Substitutions in an antibody Fv directed at a WGR domain-containing protein

The target was a WGR domain-containing protein from Pseudomonadota.

Target sequence: MVARARWETVQRWYEAELVRDLLGDWVLMRRWGSKTSRQHGELSHLVAGEAEGRQFIERINLVRLRRKPAYWRVY

Starting Fv, numbered sequentially along each chain: VH: QVQLVQSGAEVKKPGASVKVSCKASGYTSDYDFTNWVRQAPGQGLEWMGDIAPGSGYIQYDKKFQGRVTMTRDTSISTAYMELSRLRSDDTAVYYCARDGGDGDGDESLEVWGQGTTVTVSS VL: DIQMTQSPSFLSASVGDRVTITCRASQGIFFSLAWYQQKPEKAPKRLIYASTYLDSGVPSRFSGSGSGTEFTLTISSLQPEDFATYYCQQHLEVPLTFGQGTKLEIK

Predicted structure:
Amino acid sequence: MVARARWETVQRWYEAELVRDLLGDWVLMRRWGSKTSRQHGELSHLVAGEAEGRQFIERINLVRLRRKPAYWRVY
Amino acid sequence: QVQLVQSGAEVKKPGASVKVSCKASGYTSDYDFTNWVRQAPGQGLEWMGDIAPGSGYIQYDKKFQGRVTMTRDTSISTAYMELSRLRSDDTAVYYCARDGGDGDGDESLEVWGQGTTVTVSS
Amino acid sequence: DIQMTQSPSFLSASVGDRVTITCRASQGIFFSLAWYQQKPEKAPKRLIYASTYLDSGVPSRFSGSGSGTEFTLTISSLQPEDFATYYCQQHLEVPLTFGQGTKLEIK
Repeated sequence: MVARARWETVQRWYEAELVRDLLGDWVLMRRWGSKTSRQHGELSHLVAGEAEGRQFIERINLVRLRRKPAYWRVY
Repeated sequence: QVQLVQSGAEVKKPGASVKVSCKASGYTSDYDFTNWVRQAPGQGLEWMGDIAPGSGYIQYDKKFQGRVTMTRDTSISTAYMELSRLRSDDTAVYYCARDGGDGDGDESLEVWGQGTTVTVSS
Repeated sequence: DIQMTQSPSFLSASVGDRVTITCRASQGIFFSLAWYQQKPEKAPKRLIYASTYLDSGVPSRFSGSGSGTEFTLTISSLQPEDFATYYCQQHLEVPLTFGQGTKLEIK
């Protein structure tokens, strides 16, 4: 794990994590869900390198802040 | 499963207003925006704006700001789009669309209403 | 605003053909791209989201690829029900914007 970020509302969570996998590929993993149920989802994406992965995390940050209710960043 | 059912077709004169409803049934999330997209005859898709079902937060495309009003009534799971000062080039099919309730993964439009044809003619 | 450009605007093909439709974003959108199929007098139907993820019930002959500014939708072996208009749409930020569409016709 190279970088990660977490956003929350009162009832929901959202995480992004940049890793280098066992094959040496850079993978951006996203997960999200409810704090009050077991509902959750995940998607993963190959990225070209660490810099692109970090740029994705910052763009996700802008999208999370646009949600309503807005997420706040935890880390 | 979320389903979206829209109000029926409308015929309007220039200068009038139209209000289209979009009722959601099934599982919904307070975080899934109801989006409004229109399509003029033979043309592509044009995003007009969205409204959050919980907070009522609204975003309009600049092109429609000043003529469009989006509202919702959470007690009946219904969103509304009202377009005022209609002109002939507002003739289109108006769709509501939402993320299908998988949560916050993406803001693409999984679930679409059937469309409401609005014809503006003199 | 992010502009989306599709190519080609029209495509004529036969059942069994492999077709590719491309979509270009005016600025980087990472993987935040969806593909829609629309048949005459019907609402659009989402086929693919996040560039590569197929919706439930979408046949495996449909696939998406790309990231950044260049994206493709591929149909590996056309079926009669695939003749429709296809749209890409960026879902990174508002205003949400669509490509102009690609009409796929039977040859």

All structures and binding outcomes described here were predicted by computation, and none was measured.

1. Heavy D102P/G103D, in CDR-H3, left computed binding about the same. Heavy Pro102 rested against target Tyr71, whereas the aspartate had only grazed target Trp32. Heavy Asp103, replacing a glycine with no steady partner, formed a salt bridge with target Arg12 and a backbone hydrogen bond to Trp32. Heavy Asp104 lost its packing on that tryptophan, which may have offset the gains. The starting design remained the baseline.

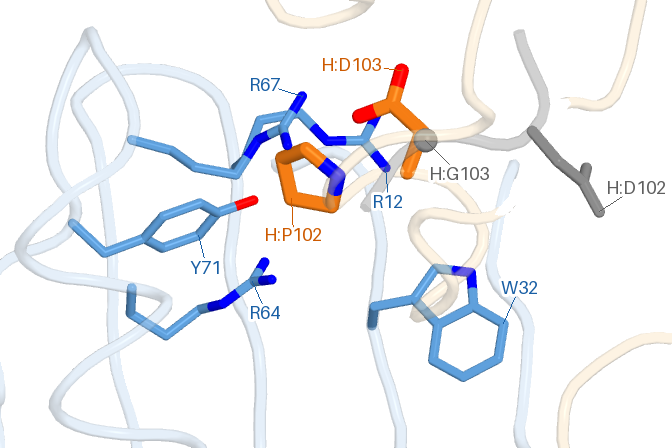
Heavy D102P/G103D near target Arg12, Trp32 and Tyr71, with the old binder laid onto the new pose (old side chains gray, new ones orange, target residues blue). Throughout, dashed lines are the polar contacts of just the one model drawn; the text goes by what most predictions agree on, which may be fewer bonds.

2. Heavy D30G, in CDR-H1, was expected neither to help nor to hurt. The aspartate had only brushed target Lys68, and glycine was similarly peripheral to target Lys68 and Pro69, suggesting that this side chain contributed little. The substitution was not kept.

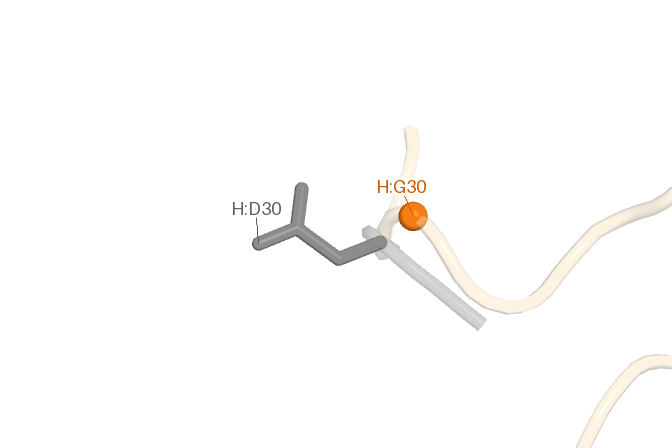
Heavy D30G, with no target residue close enough to be drawn.

3. With light F31N, in CDR-L1, computed binding went down sharply. Light Phe31 had packed against target Leu28, Arg30, His45 and Phe56, and asparagine probably could not replace the ring on that surface. The variant could not be placed reliably, so its own contacts were unknown, and it was discarded.

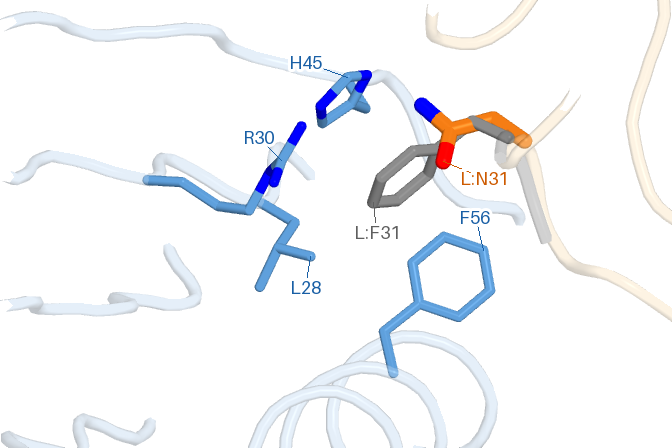
Light F31N laid onto the earlier design's pose, with target Leu28, Arg30, His45 and Phe56.

4. The CDR-H2 variant heavy Y57R was predicted to bind more weakly and was dropped. Heavy Tyr57 had lain against target Lys68, in a loop that also carried Arg67. No dependable model of the new complex emerged, but repulsion between the added arginine and this basic loop was a plausible cause.

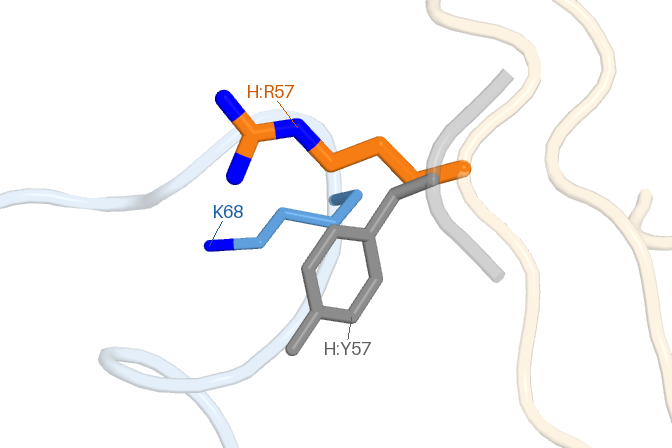
Heavy Y57R beside target Lys68.

5. Heavy Q59I, in CDR-H2, made no appreciable difference to the modelled interaction. The glutamine had lacked a steady partner, while isoleucine packed against target Arg66, as heavy Phe33 now did too. The added contacts brought no evident advantage, and the baseline was retained.

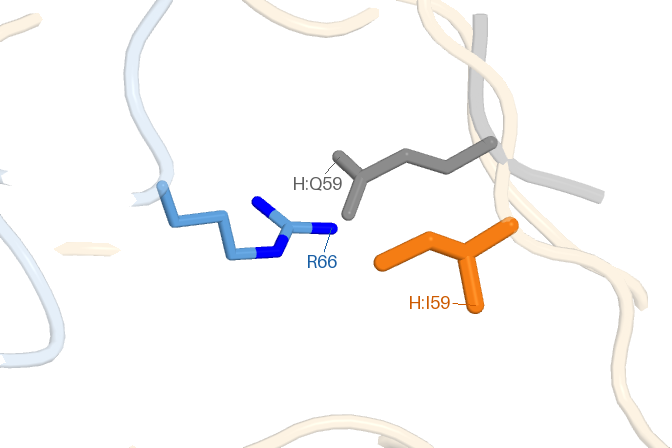
Heavy Q59I beside target Arg66.

6. Computed binding was essentially unchanged by heavy Q59Y/light G28Y. Heavy Tyr59, like the glutamine, made no lasting contact. In CDR-L1, light Tyr28 reached the helical target residue Glu52, adding packing and a hydrogen bond that glycine had not offered. Light Phe30 meanwhile lost its packing on target Arg59, so one contact may simply have been traded for another. Neither substitution was kept.

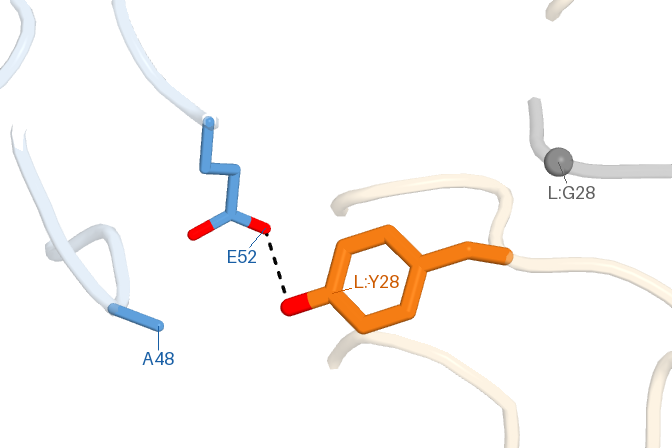
Light G28Y with target Ala48 and Glu52.

7. Heavy G105V, in CDR-H3, was predicted to bind about as tightly as the baseline. Glycine had skimmed target Tyr14, Arg30 and Trp32, and valine settled against the aromatic members of this strand surface. The contacts did not explain why such a reasonable hydrophobic match gave no benefit. Glycine was retained.

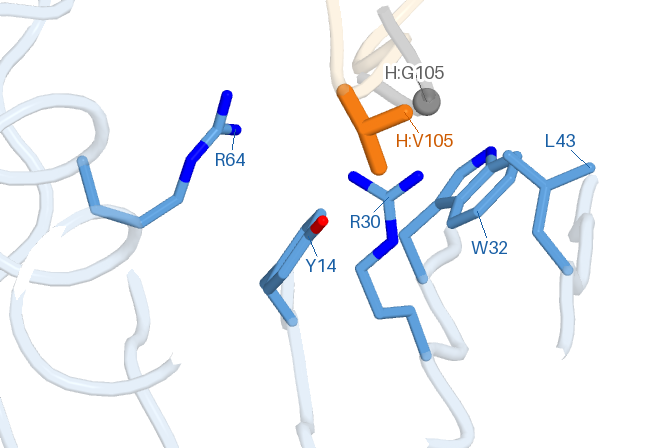
Heavy G105V with target Tyr14, Arg30, Trp32, Leu43 and Arg64.

8. With light F31S/V94L, the modelled interaction got stronger. Light Ser31 exchanged the broad packing of phenylalanine for a hydrogen bond to target His45, and light Leu94, in CDR-L3, reached target Arg67 where valine had made no steady contact. The Fv shifted on the target: heavy Asp50 gained a salt bridge to target Arg67 and heavy Gly103 a backbone hydrogen bond to target Arg12, while light Tyr53 left target Leu43 and Ser44. Given the result with asparagine, polarity alone at light position 31 was an unlikely explanation. Serine's smaller size or the accompanying leucine may have allowed the new pose, but this variant did not separate them. It became the baseline.

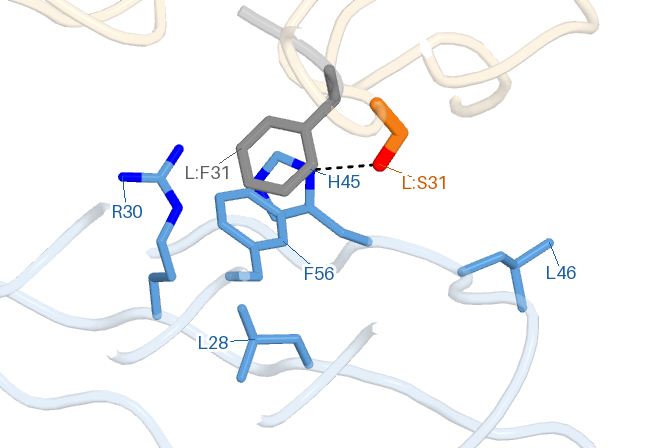
Light F31S with target Leu28, Arg30, His45, Leu46 and Phe56.

9. Heavy Q59G/G103D was expected to be a weaker binder and was not adopted. Heavy Gly59 gave up only glancing contacts with target Arg67 and Lys68. At heavy position 103, the backbone hydrogen bond moved from target Arg12 to Trp32. The pose changed, breaking the salt bridges from heavy Asp50 to target Arg67 and from heavy Asp104 to target Arg64, losses that may have accounted for the decline.

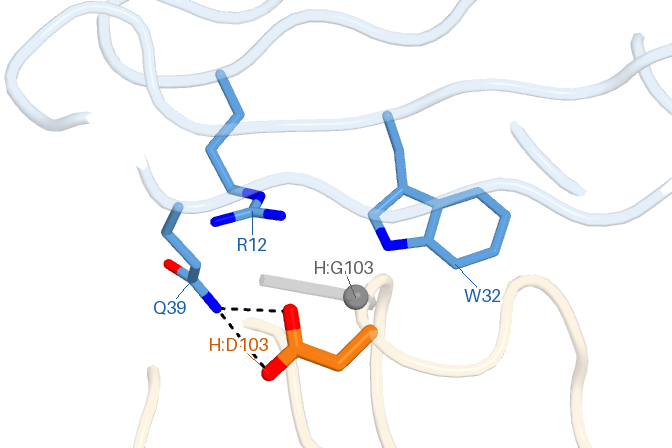
Heavy G103D with target Arg12, Trp32 and Gln39.

10. Heavy G103D alone was predicted to bind much more weakly. The glycine's backbone had bonded to target Arg12, whereas the aspartate variant had no reliable pose. Although tolerated alongside heavy Pro102 in the starting design, aspartate perhaps did not fit the loop's present arrangement, which may have relied on glycine's small size or flexibility. Why the loss was milder alongside heavy Q59G was unclear. The baseline stood.

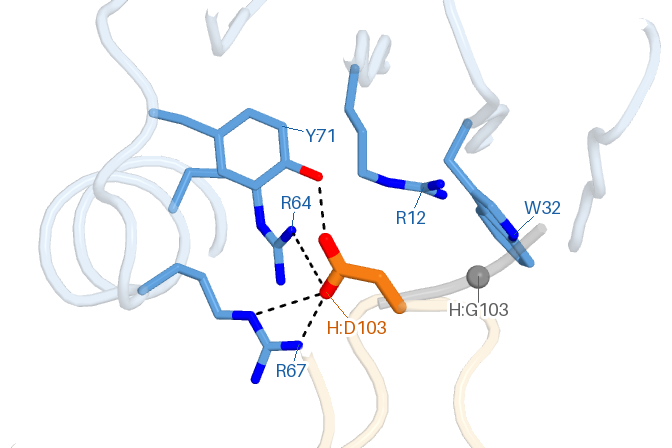
Heavy G103D with target Arg12, Trp32, Arg64, Arg67 and Tyr71.

11. Heavy G103Q/D104W lowered computed binding. Heavy Asp104 had formed salt bridges with target Arg12 and Arg64 and hydrogen bonds with target Arg67 and Tyr71, while tryptophan merely grazed target Trp32 and Leu43. The backbone bond of heavy residue 103 again switched to target Trp32, and the Fv moved. Removing an acid from among arginines was a likely cost, although the glutamine could have contributed. Both substitutions were discarded.

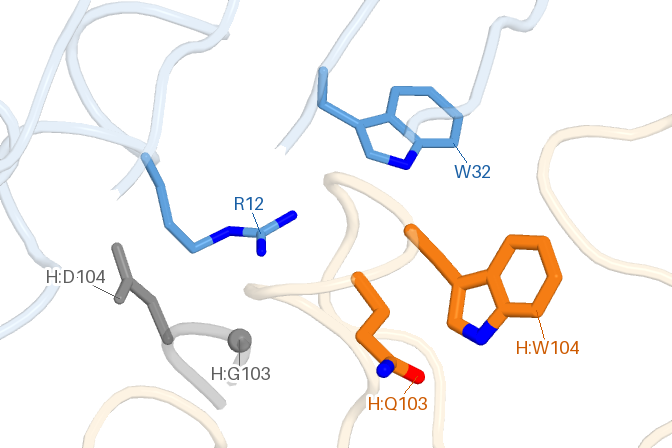
Heavy G103Q/D104W with target Arg12 and Trp32, the old binder laid onto the new pose.

12. The modelled interaction became far weaker with heavy D102Y/light S32K. Heavy Asp102 had fitted against target Gly33 and Gln39, with a hydrogen bond to target Ser37 and a backbone bond to target Arg12. Light Ser32 had made only faint contact with target His45 and Phe56. The variant could not be positioned with confidence and was dropped. Either larger side chain might have crowded the interface, and lysine added positive charge against an already basic target.

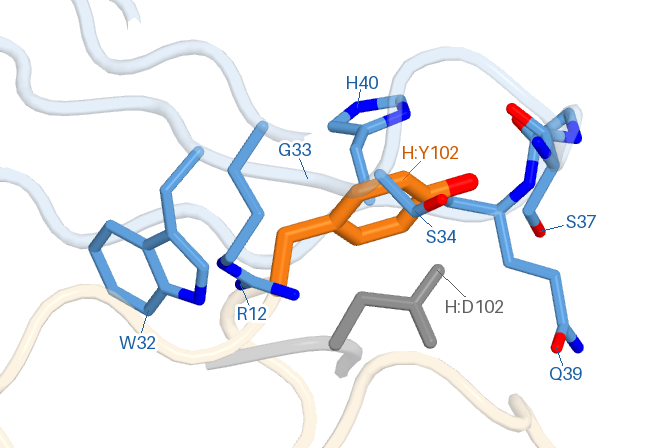
Heavy D102Y laid onto the earlier design's pose, with target Arg12, Gly33, Ser37, Gln39 and their neighbors.

13. Computed binding went up with heavy Y31D, in CDR-H1. The tyrosine had spread over target Ser34, Thr36 and Ser37, hydrogen bonding to Thr36. The shorter aspartate concentrated on target Ser34, whose hydroxyl was a natural hydrogen-bond partner for a carboxylate. Elsewhere, heavy Tyr27 gained a hydrogen bond to target Gln39 and heavy Asp104 lost its salt bridge to target Arg12, so the benefit may have reflected a wider adjustment. The substitution was carried forward.

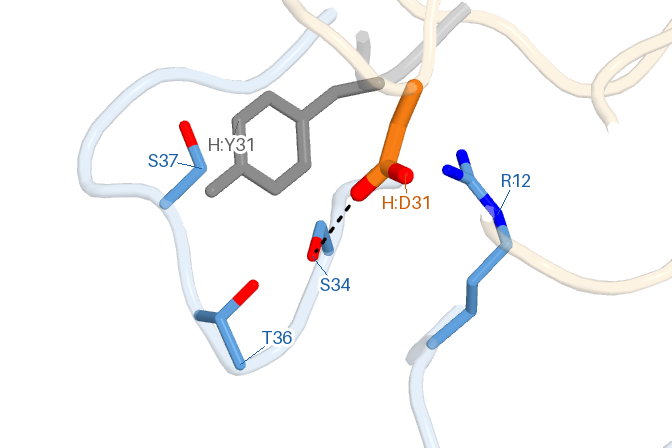
Heavy Y31D with target Arg12, Ser34, Thr36 and Ser37.

14. The reversion light S31F was expected to hurt binding. Phenylalanine packed against target His45, Val47 and Phe56 but gave up serine's hydrogen bond to the histidine. The pose shifted, separating heavy Asp31 from target Ser34 and heavy Asp50 from target Arg67. Because light Leu94 was still present, this comparison supported a contribution from light Ser31 itself, which was retained.

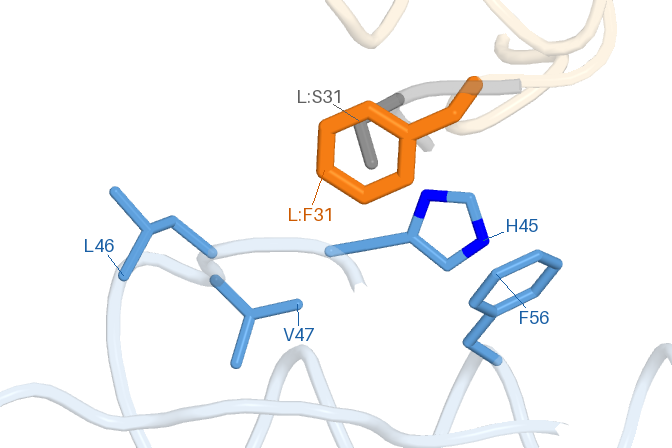
Light S31F with target His45, Leu46, Val47 and Phe56.

15. Heavy D102I, in CDR-H3, was predicted to bind more tightly. In the baseline, the aspartate had offered only a backbone hydrogen bond to target Arg12. Isoleucine nestled against target Trp32, Gly33, Gln39 and His40, while heavy Gly103 took over the backbone bond to target Arg12. A branched hydrophobic side chain apparently used this space better than an acid with no salt bridge. This variant became the baseline.

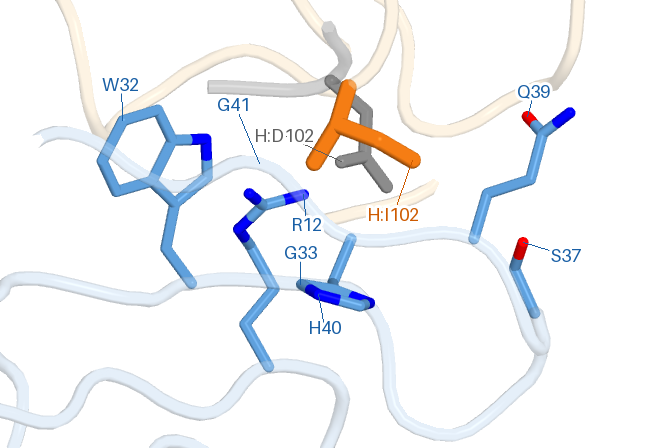
Heavy D102I among target residues including Arg12, Trp32, Gly33, Gln39 and His40.

16. When light S31F was introduced into this baseline, the modelled interaction got weaker. The ring again replaced the hydrogen bond to target His45 with packing on target His45, Val47 and Phe56. Heavy Asp31, Gly54 and Ser55 lost contacts with target Thr36, Gln11 and Arg12, respectively, suggesting that bulk here could disturb the seating of the other chain. Serine stayed.

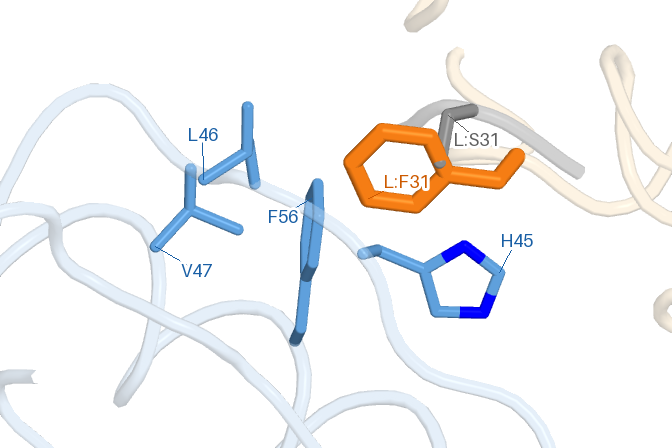
Light S31F beside target His45, Leu46, Val47 and Phe56.

17. Light H91M, in CDR-L3, had no clear effect on computed binding. Histidine had made marginal contact with target Leu43, and methionine only brushed target Arg30 and Leu43. Neither side chain appeared to bear much of the interface, and the substitution was not adopted.

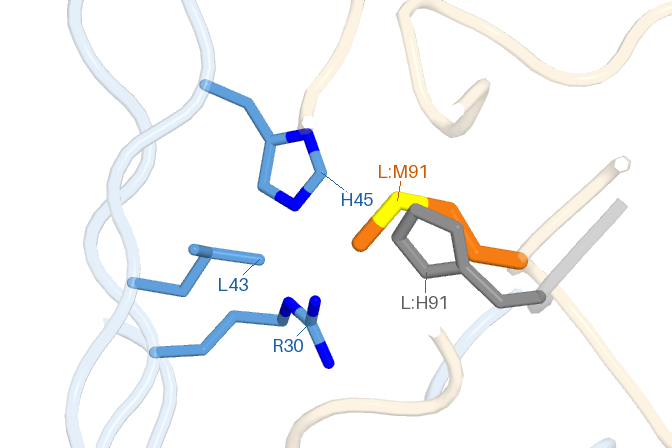
Light H91M with target Arg30, Leu43 and His45.

18. Heavy A52S/Y57D, in CDR-H2, was expected to be a stronger binder. Heavy Tyr57 had lain along target Arg67, Lys68 and Pro69, hydrogen bonding to the proline's backbone. Aspartate kept the contact with target Lys68 and formed a salt bridge with Arg67, while heavy Asp104 gained packing and a hydrogen bond with target Tyr14. Charge complementarity would explain both this result and the earlier decline with arginine at heavy position 57. Neither alanine nor serine at heavy position 52 steadily touched the target, but an indirect contribution could not be excluded. Both substitutions were kept.

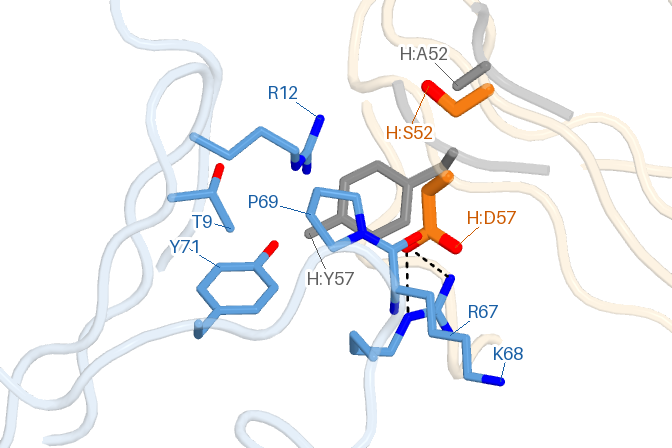
Heavy A52S/Y57D with target residues including Arg12, Arg67, Lys68 and Pro69.

The best design overall was variant 18, which carried heavy Y31D/A52S/Y57D/D102I and light F31S/V94L. It was predicted to bind far more tightly than the starting Fv, and its interface was modelled with confidence.

Final Fv: VH: QVQLVQSGAEVKKPGASVKVSCKASGYTSDDDFTNWVRQAPGQGLEWMGDISPGSGDIQYDKKFQGRVTMTRDTSISTAYMELSRLRSDDTAVYYCARDGGIGDGDESLEVWGQGTTVTVSS VL: DIQMTQSPSFLSASVGDRVTITCRASQGIFSSLAWYQQKPEKAPKRLIYASTYLDSGVPSRFSGSGSGTEFTLTISSLQPEDFATYYCQQHLELPLTFGQGTKLEIK

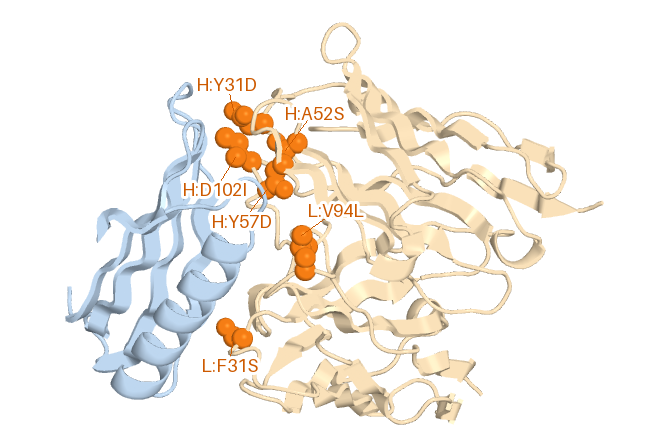
The whole final complex, with the target pale blue, the binder pale orange and side chains that differ from the start shown as orange spheres.

Taken together, the predictions favored acidic side chains facing the target's arginines. Heavy Asp50, Asp57 and Asp106 converged on target Arg67, with Asp106 also reaching target Arg64. Heavy Asp104 paired with target Arg30, and light Glu93 with target Arg59 and Arg66. Around target Arg12, Trp32 and His40, the preferred arrangement was a branched hydrophobic residue at heavy position 102 followed by glycine at 103, both making backbone hydrogen bonds. Short hydrogen-bonding side chains were favored over aromatic ones at position 31 of each chain: heavy aspartate against target Ser34 and, with light Leu94 present, light serine against target His45. Light Phe30 supplied aromatic packing on the target helix around Phe56, as light Tyr49 and Tyr53 did on target Leu43, although these positions were never varied.

The predictions disfavored arginine at heavy position 57, asparagine at light position 31 and, once the pose had shifted, replacement of heavy Gly103. Bulky aromatics at heavy positions 102 and 104 and lysine at light position 32 also appeared unfavorable, but were examined only in paired substitutions. Extra packing from heavy positions 59 and 105 or light position 28 brought no predicted gain. The favored binder thus combined well-placed acids, a compact hydrophobic contact in CDR-H3 and small residues where bulk appeared to unsettle the pose.